The target is bacterial gluconolactonase.

Target sequence: MQEKTYVYDILGEGKLSERRLFCEMGSDGMTLDKHGNLYLTGKGVHIFNRKGKKMYHIPIEEEWTSNVTFGGENNDVLFITASQSVYMLRTKVRGVK

Starting binder: MDDDESKFDIIKIRPQPGMSPKEKIKMPKMLLEILDGFENQERGEMRSKDRIFVQPSSSEDRREKRRSMLRRMLELLRRMLRFLLS

Every structure and binding outcome here comes from prediction, not measurement.

The first trial makes two substitutions in the binder, Glu33Met and Gln41Tyr. Glu33, in the first helix, touches target Gly71 and Phe79 and hydrogen-bonds to the Gly72 backbone, while loop residue Gln41 bonds to the backbone of target Met30. The pair is predicted to roughly match the starting design, which remains the running best. Methionine keeps the same neighbours without the bond, and tyrosine bonds to the backbone of target Asp28 instead.

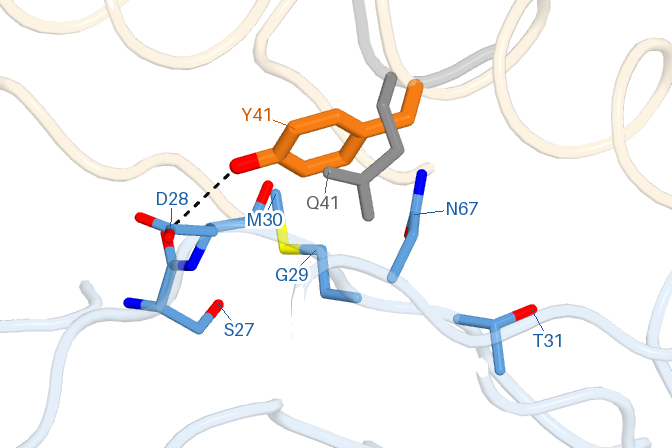
Gln41Tyr, with the old side chain gray, the new one orange, and target residues including Asp28, Gly29 and Met30 blue. Each close-up shows one of several predicted models, with close polar atoms joined by dashes; a bond that most other predictions lack is treated as absent in the text.

Next come Asp50Glu and Pro56Ile, both in loops. Asp50 forms a backbone bond with target Ile10 and a salt bridge with target Arg50, and Pro56 rests against target Tyr6. Following these substitutions, the binder is expected to bind about as strongly as before, so neither stays. Glutamate preserves the charge and its interactions, while isoleucine also reaches target Arg19 without evident benefit.

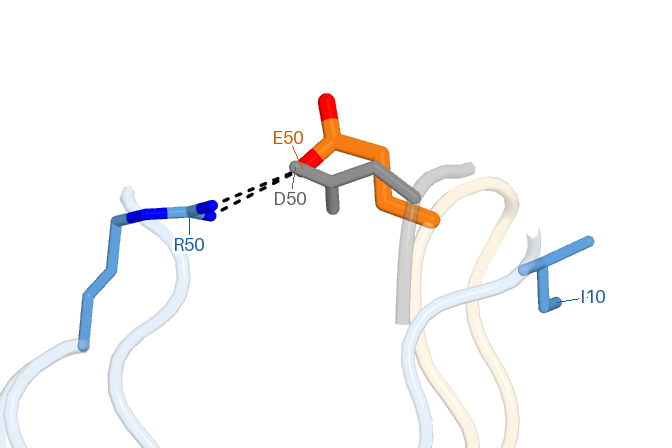
Asp50Glu beside target Ile10 and Arg50.

Phe38Leu and Lys65Arg alter both helices. Phe38 lies against target Asn67, and Lys65 pairs with target Asp28. If both are made, the binder is predicted to bind about equally well, and the running best stands. Leucine only grazes Asn67 and arginine keeps the salt bridge. New contacts elsewhere may offset the missing ring.

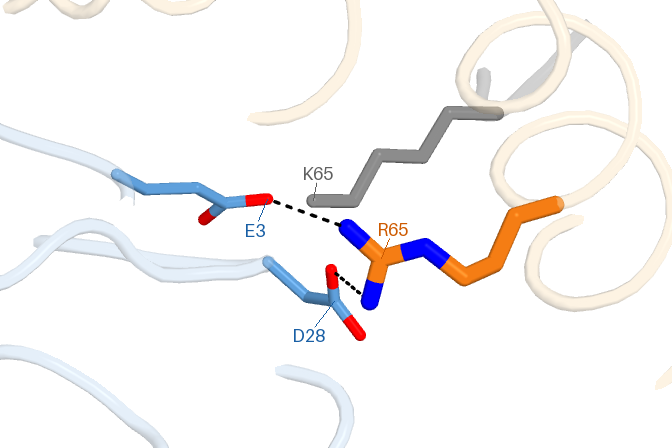
Lys65Arg near target Glu3 and Asp28, with the old binder overlaid on the new pose.

Lys65Arg returns with the helix substitutions Gly37Ala and Leu77Ile. Gly37 hardly reaches target Asn67 and Thr69, and Leu77 has no lasting target contact. In predicted binding, this set is superior to the running best and is carried forward. Ala37 meets Thr69 and bonds to Asn67 through its backbone, while Arg65 still pairs with target Asp28 and Ile77 stays off the interface. Alanine may fill a gap and steady the helix, but its contribution is not isolated.

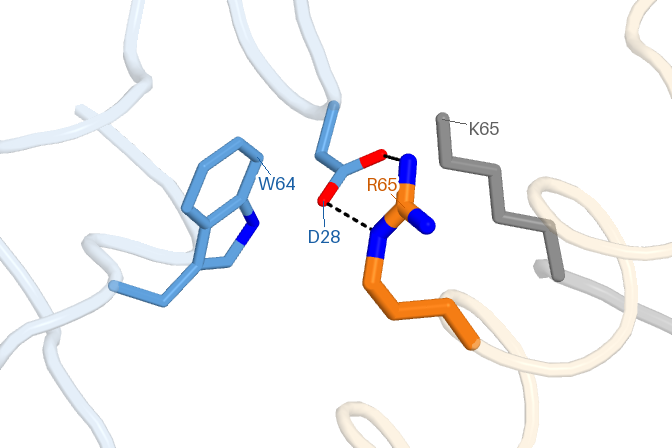
Lys65Arg near target Asp28 and Trp64, with the old binder overlaid on the new pose.

Ile10Leu changes a binder loop residue nestled among target Ile58, Ile60 and Tyr87. With it introduced, computed affinity rises, and the leucine is kept. It retains those neighbours and adds target Leu89. The two side chains are the same size, so branching farther from the backbone probably suits this hydrophobic patch.

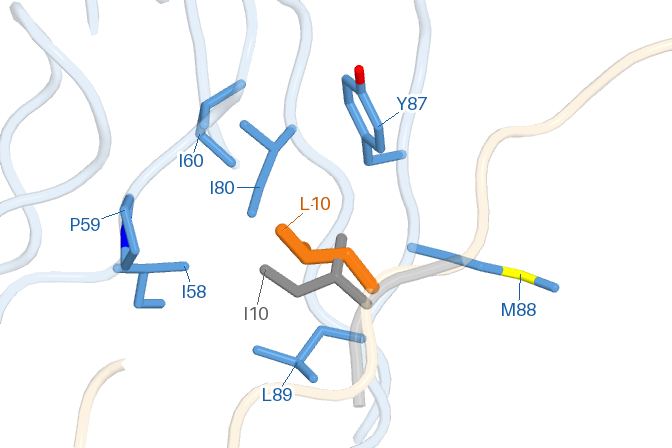
Ile10Leu among target Ile58, Ile60, Tyr87 and Leu89.

The same loop receives Phe8Ala and Ile11Phe. Phe8 touches target Ile58, Pro59 and Leu89, while Ile11 lies against target Met88 and pairs with its backbone. These substitutions seem to leave predicted affinity lower, and both are dropped. Phe11 preserves the Met88 interactions, but Ala8 loses its hold, making the missing ring the likelier cause.

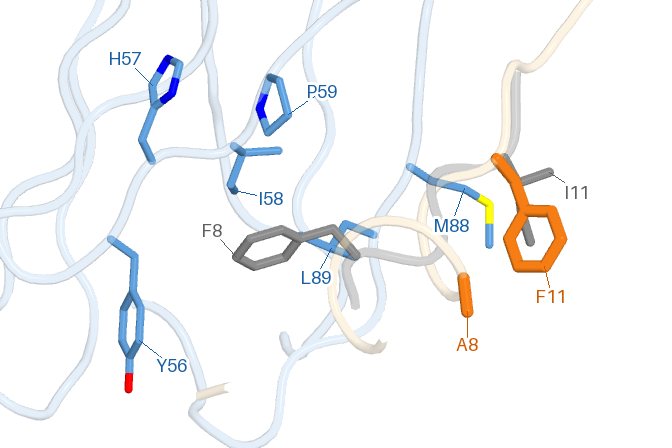
Phe8Ala and Ile11Phe with target Ile58, Pro59, Met88 and Leu89.

Met73Asp puts a charge in the second helix, where methionine leans on target Thr81. The variant is predicted to outperform the running best and replaces it. Aspartate hydrogen-bonds to target Ser66 and Thr81, and binder Arg79 gains a bond to target Gln84. The hydroxyls of serine and threonine plausibly favor a carboxylate over a greasy side chain.

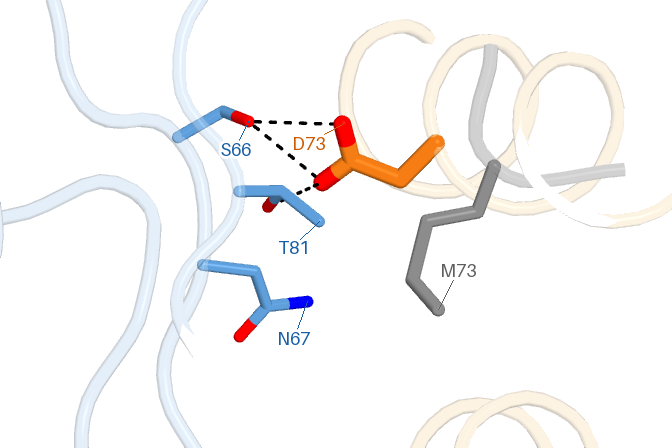
Met73Asp near target Ser66, Asn67 and Thr81, with the old binder overlaid on the new pose.

The next trial pairs Ile11Lys, beside target Met88, with Phe38Asn, where the ring now spans target Asn67, Val68, Thr69 and Thr81. Following the change, the binder is expected to bind far more weakly, and the pair is discarded. Lys11 keeps its contacts, but Asn38 offers only a hydrogen bond to Asn67, probably a poor exchange for broad packing. The lysine's charge could also contribute.

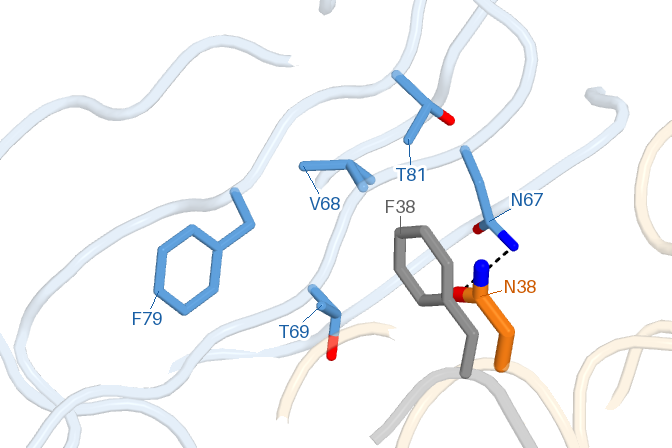
Phe38Asn with target Asn67, Val68, Thr69 and Thr81.

Phe8Leu, Ile11Glu and Glu33Ala arrive together. Phe8 touches target His57, Ile58 and Leu89, Ile11 meets target Met88, and Glu33 engages target Gly71 and Gly72. With all three made, the binder is predicted to bind far worse, so none stays. Leu8 holds only Ile58, Ala33 loses touch, and Glu11 keeps the Met88 interactions. Lost packing at position 8 is again a suspect, though the causes cannot be separated.

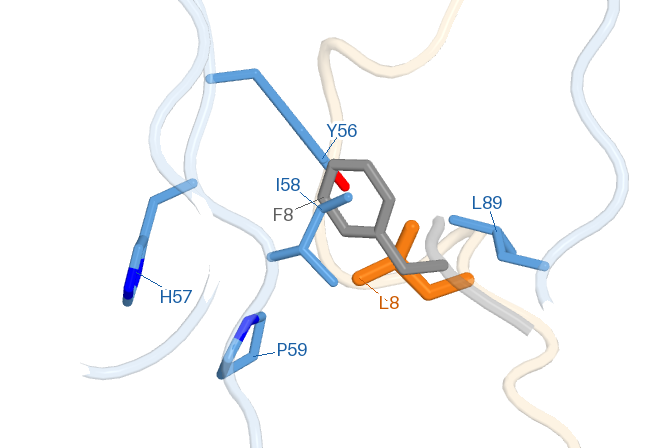
Phe8Leu beside target His57, Ile58 and Leu89.

Ile13Asp changes a loop residue that touches target Val86 and bonds to its backbone. It comes with Arg51Asn and Phe53Tyr in the second strand, where Arg51 pairs with target Asp9 and Phe53 sits among target Thr5, Val7, Phe22, Leu32 and Leu38. In modelled binding, the set is far inferior to the running best and is dropped. Tyr53 keeps its neighbours and Asn51 hydrogen-bonds to Asp9, but Asp13 disengages and binder Ile11 loses its backbone bond. A charge facing hydrophobic surface may loosen the loop.

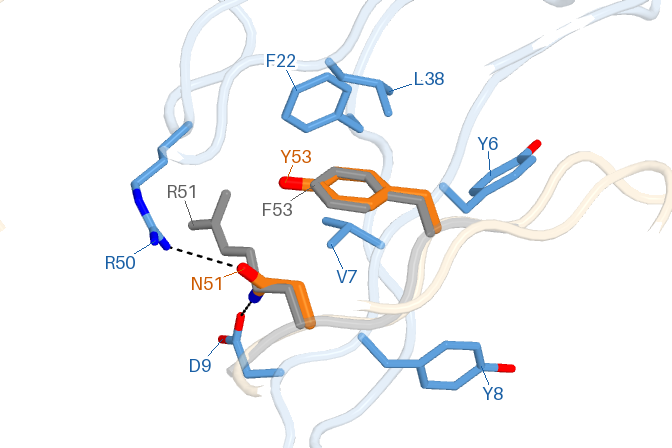
Arg51Asn and Phe53Tyr with target Val7, Asp9, Phe22 and Leu38.

Arg79Pro replaces the second-helix residue that bonds to target Gln84. With proline introduced, computed affinity falls sharply, so arginine stays. The bond disappears, and proline, lacking the backbone hydrogen a helix relies on, probably also distorts this stretch.

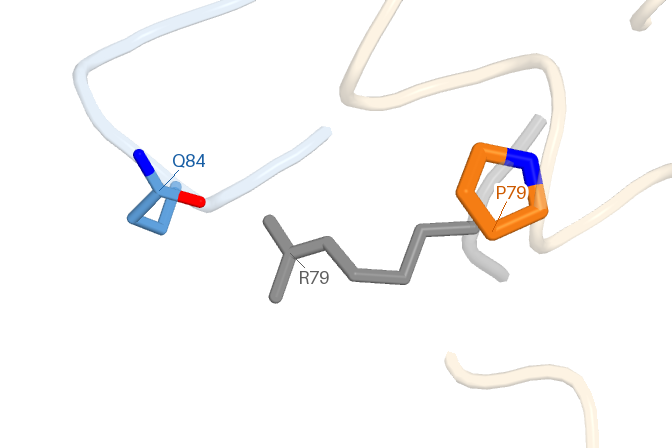
Arg79Pro beside target Gln84.

Leu10Trp and Phe53Met involve separate hydrophobic patches, the first around target Ile60 and Tyr87, the second around target Val7 and Phe22. They appear to leave predicted affinity much lower, and neither is kept. Tryptophan adds target Ile80 and Met88, while methionine loses target Thr5. Crowding at position 10 or the missing ring at 53 could be responsible: more contact need not mean a better fit.

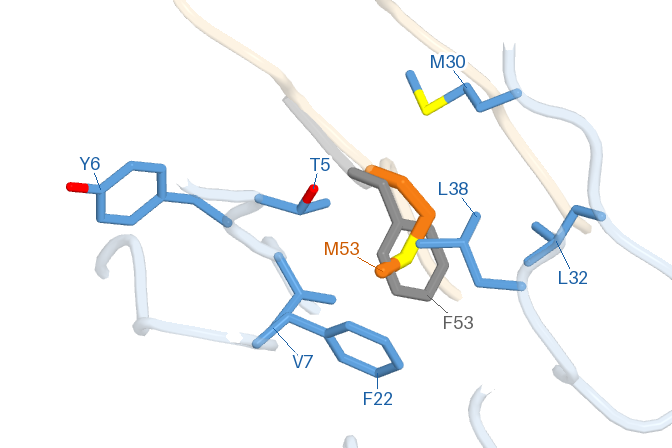
Phe53Met among target Thr5, Val7, Phe22, Leu32 and Leu38.

Ile11Phe is now tried alone, beside target Met88. It is predicted to roughly match the running best, which stands. Both the backbone bond and the side-chain contact survive. This suggests that Phe8Ala caused the earlier decline when the two were combined.

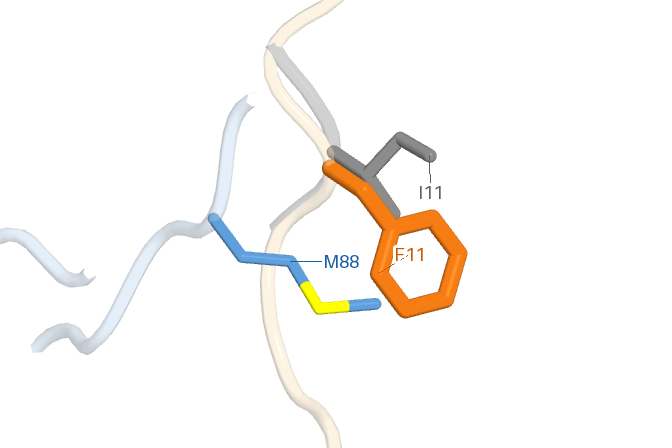
Ile11Phe beside target Met88.

Arg51Gln and Arg66Lys alter salt bridges to target Asp9 and Glu3, respectively. Arg51 also lies near the like charges of target Arg20 and Arg50. Following these substitutions, the binder is expected to bind about as strongly as before, and neither is adopted. Lys66 keeps its bridge from the second helix, and Gln51 hydrogen-bonds to Asp9. Relief from repulsion may balance the lost attraction.

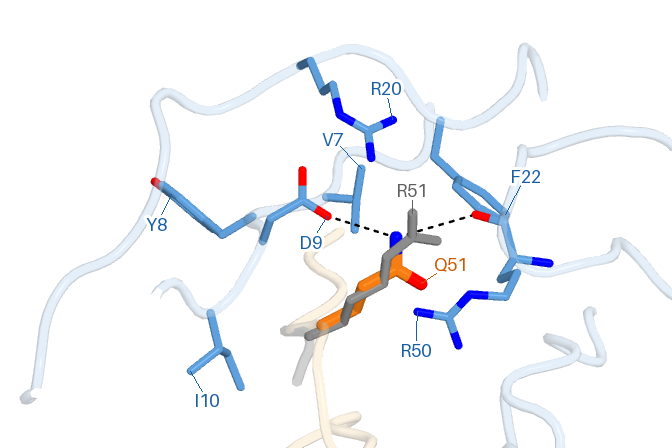
Arg51Gln with target Val7, Asp9, Arg20 and Arg50.

Leu76Asn and Met80Tyr sit late in the second helix, where Leu76 covers target Gln84, Ser85 and Val86, and Met80 also touches Val86. If both are made, the binder is predicted to bind worse, so they are set aside. Asn76 and Tyr80 bond to the target backbone at Ser83 and Gln84, but both leave Val86, and binder Arg79 loses its bond. The new polar contacts apparently fail to repay those losses.

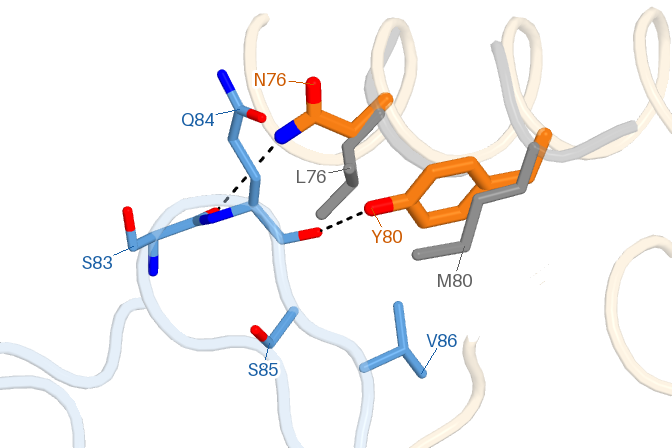
Leu76Asn and Met80Tyr with target Ser83, Gln84, Ser85 and Val86.

Gln41Tyr reappears with Met46Tyr. Gln41 now only brushes the target, while Met46, in the first strand, lies along target Met30, Thr31 and Leu32. In computed binding, the pair is inferior to the running best and is dropped. Tyr41 remains peripheral and Tyr46 keeps the same neighbours, so the contacts explain little. Since Gln41Tyr was earlier part of a neutral pair, bulk at position 46 is a tentative suspect.

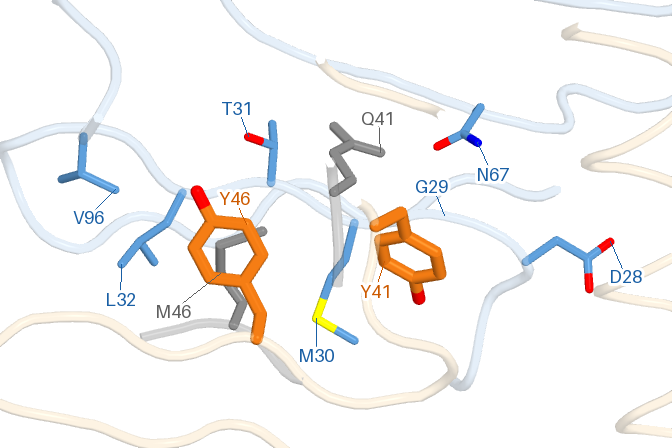
Gln41Tyr and Met46Tyr with target Asp28, Met30, Thr31 and Leu32.

Ile13Leu and Ser58Glu both fall in loops. Ile13 holds target Val86, whereas Ser58 has no consistent partner. With these introduced, predicted affinity rises, and both are kept. Leu13 preserves the backbone bond and extends to target Met88, while Glu58 touches target Met1. Fuller hydrophobic packing is a plausible reason, though either substitution could contribute.

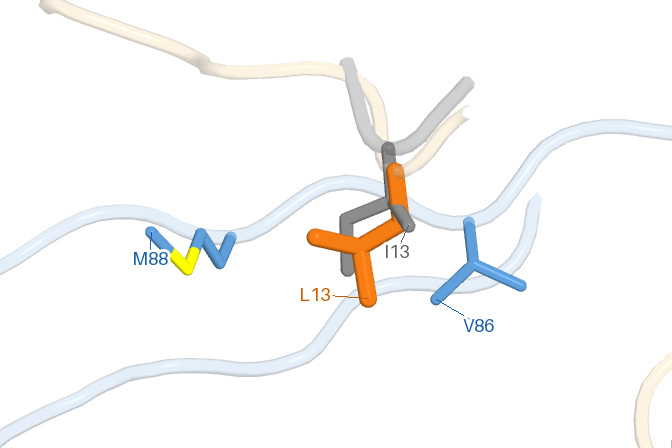
Ile13Leu beside target Val86 and Met88.

Met30Ile changes a residue in the binder's first helix that rests on target Phe79. It seems to leave modelled affinity about where it was, so methionine stays. Isoleucine adds target Met88, but binder Ala37 loses target Thr69, and these shifts may cancel.

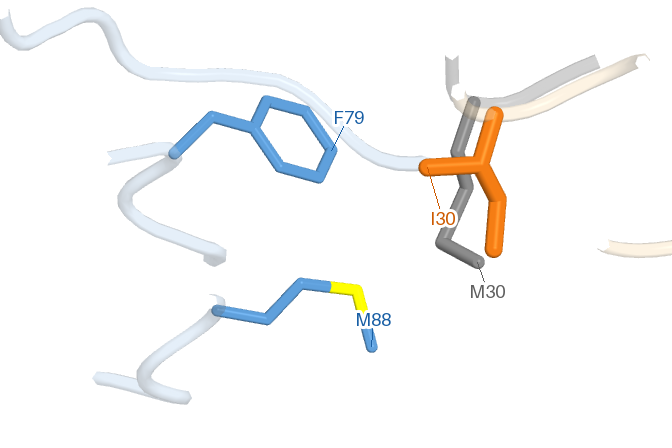
Met30Ile beside target Phe79 and Met88.

The overall best design carries Ile10Leu, Ile13Leu, Gly37Ala, Ser58Glu, Lys65Arg, Met73Asp and Leu77Ile, and is predicted to bind far better than the start, with a confidently modelled interface.

Final binder: MDDDESKFDLIKLRPQPGMSPKEKIKMPKMLLEILDAFENQERGEMRSKDRIFVQPSESEDRRERRRSMLRRDLELIRRMLRFLLS

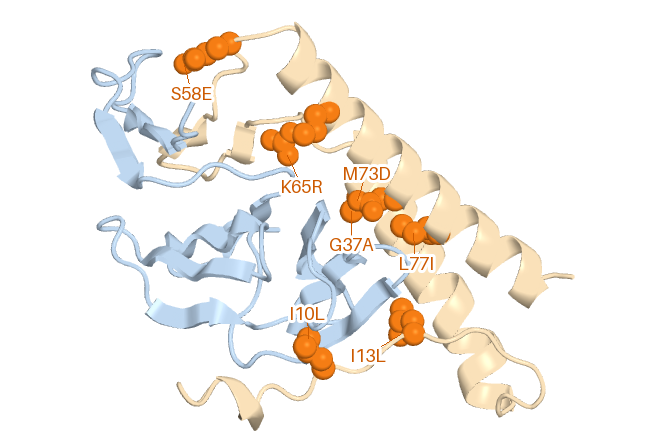
The final complex, with the target pale blue, the binder pale orange, and side chains that differ from the start as orange spheres.

Against this target, the predictions favor a hydrophobic binder loop, with Phe8, Leu10 and Leu13 covering the surface around target Ile58, Tyr87 and Met88. Positions 11 and 13 supply backbone bonds, and 11 accepts isoleucine or phenylalanine. Binder Ile52 and Val54 pair with the target strand at Tyr8 and Tyr6, with Phe53 and Met46 packed nearby. In the helices, the favored design has small Ala37 and aromatic Phe38 near target Thr69, and nonpolar Leu76 and Met80 over target Val86.

Polar groups are favored where they have partners: Asp73 at target Ser66 and Thr81, lysine or arginine at 65 facing target Asp28, and Arg79 at target Gln84. Positions 30, 50 and 51 appear more forgiving. The predictions argue against proline at 79 and against shrinking Phe8. Less certainly, because these substitutions came with others, they disfavor charge at 11 or 13, small polar residues at 38 or 76, bulky rings at 10, 46 or 80, and losing the ring at 53.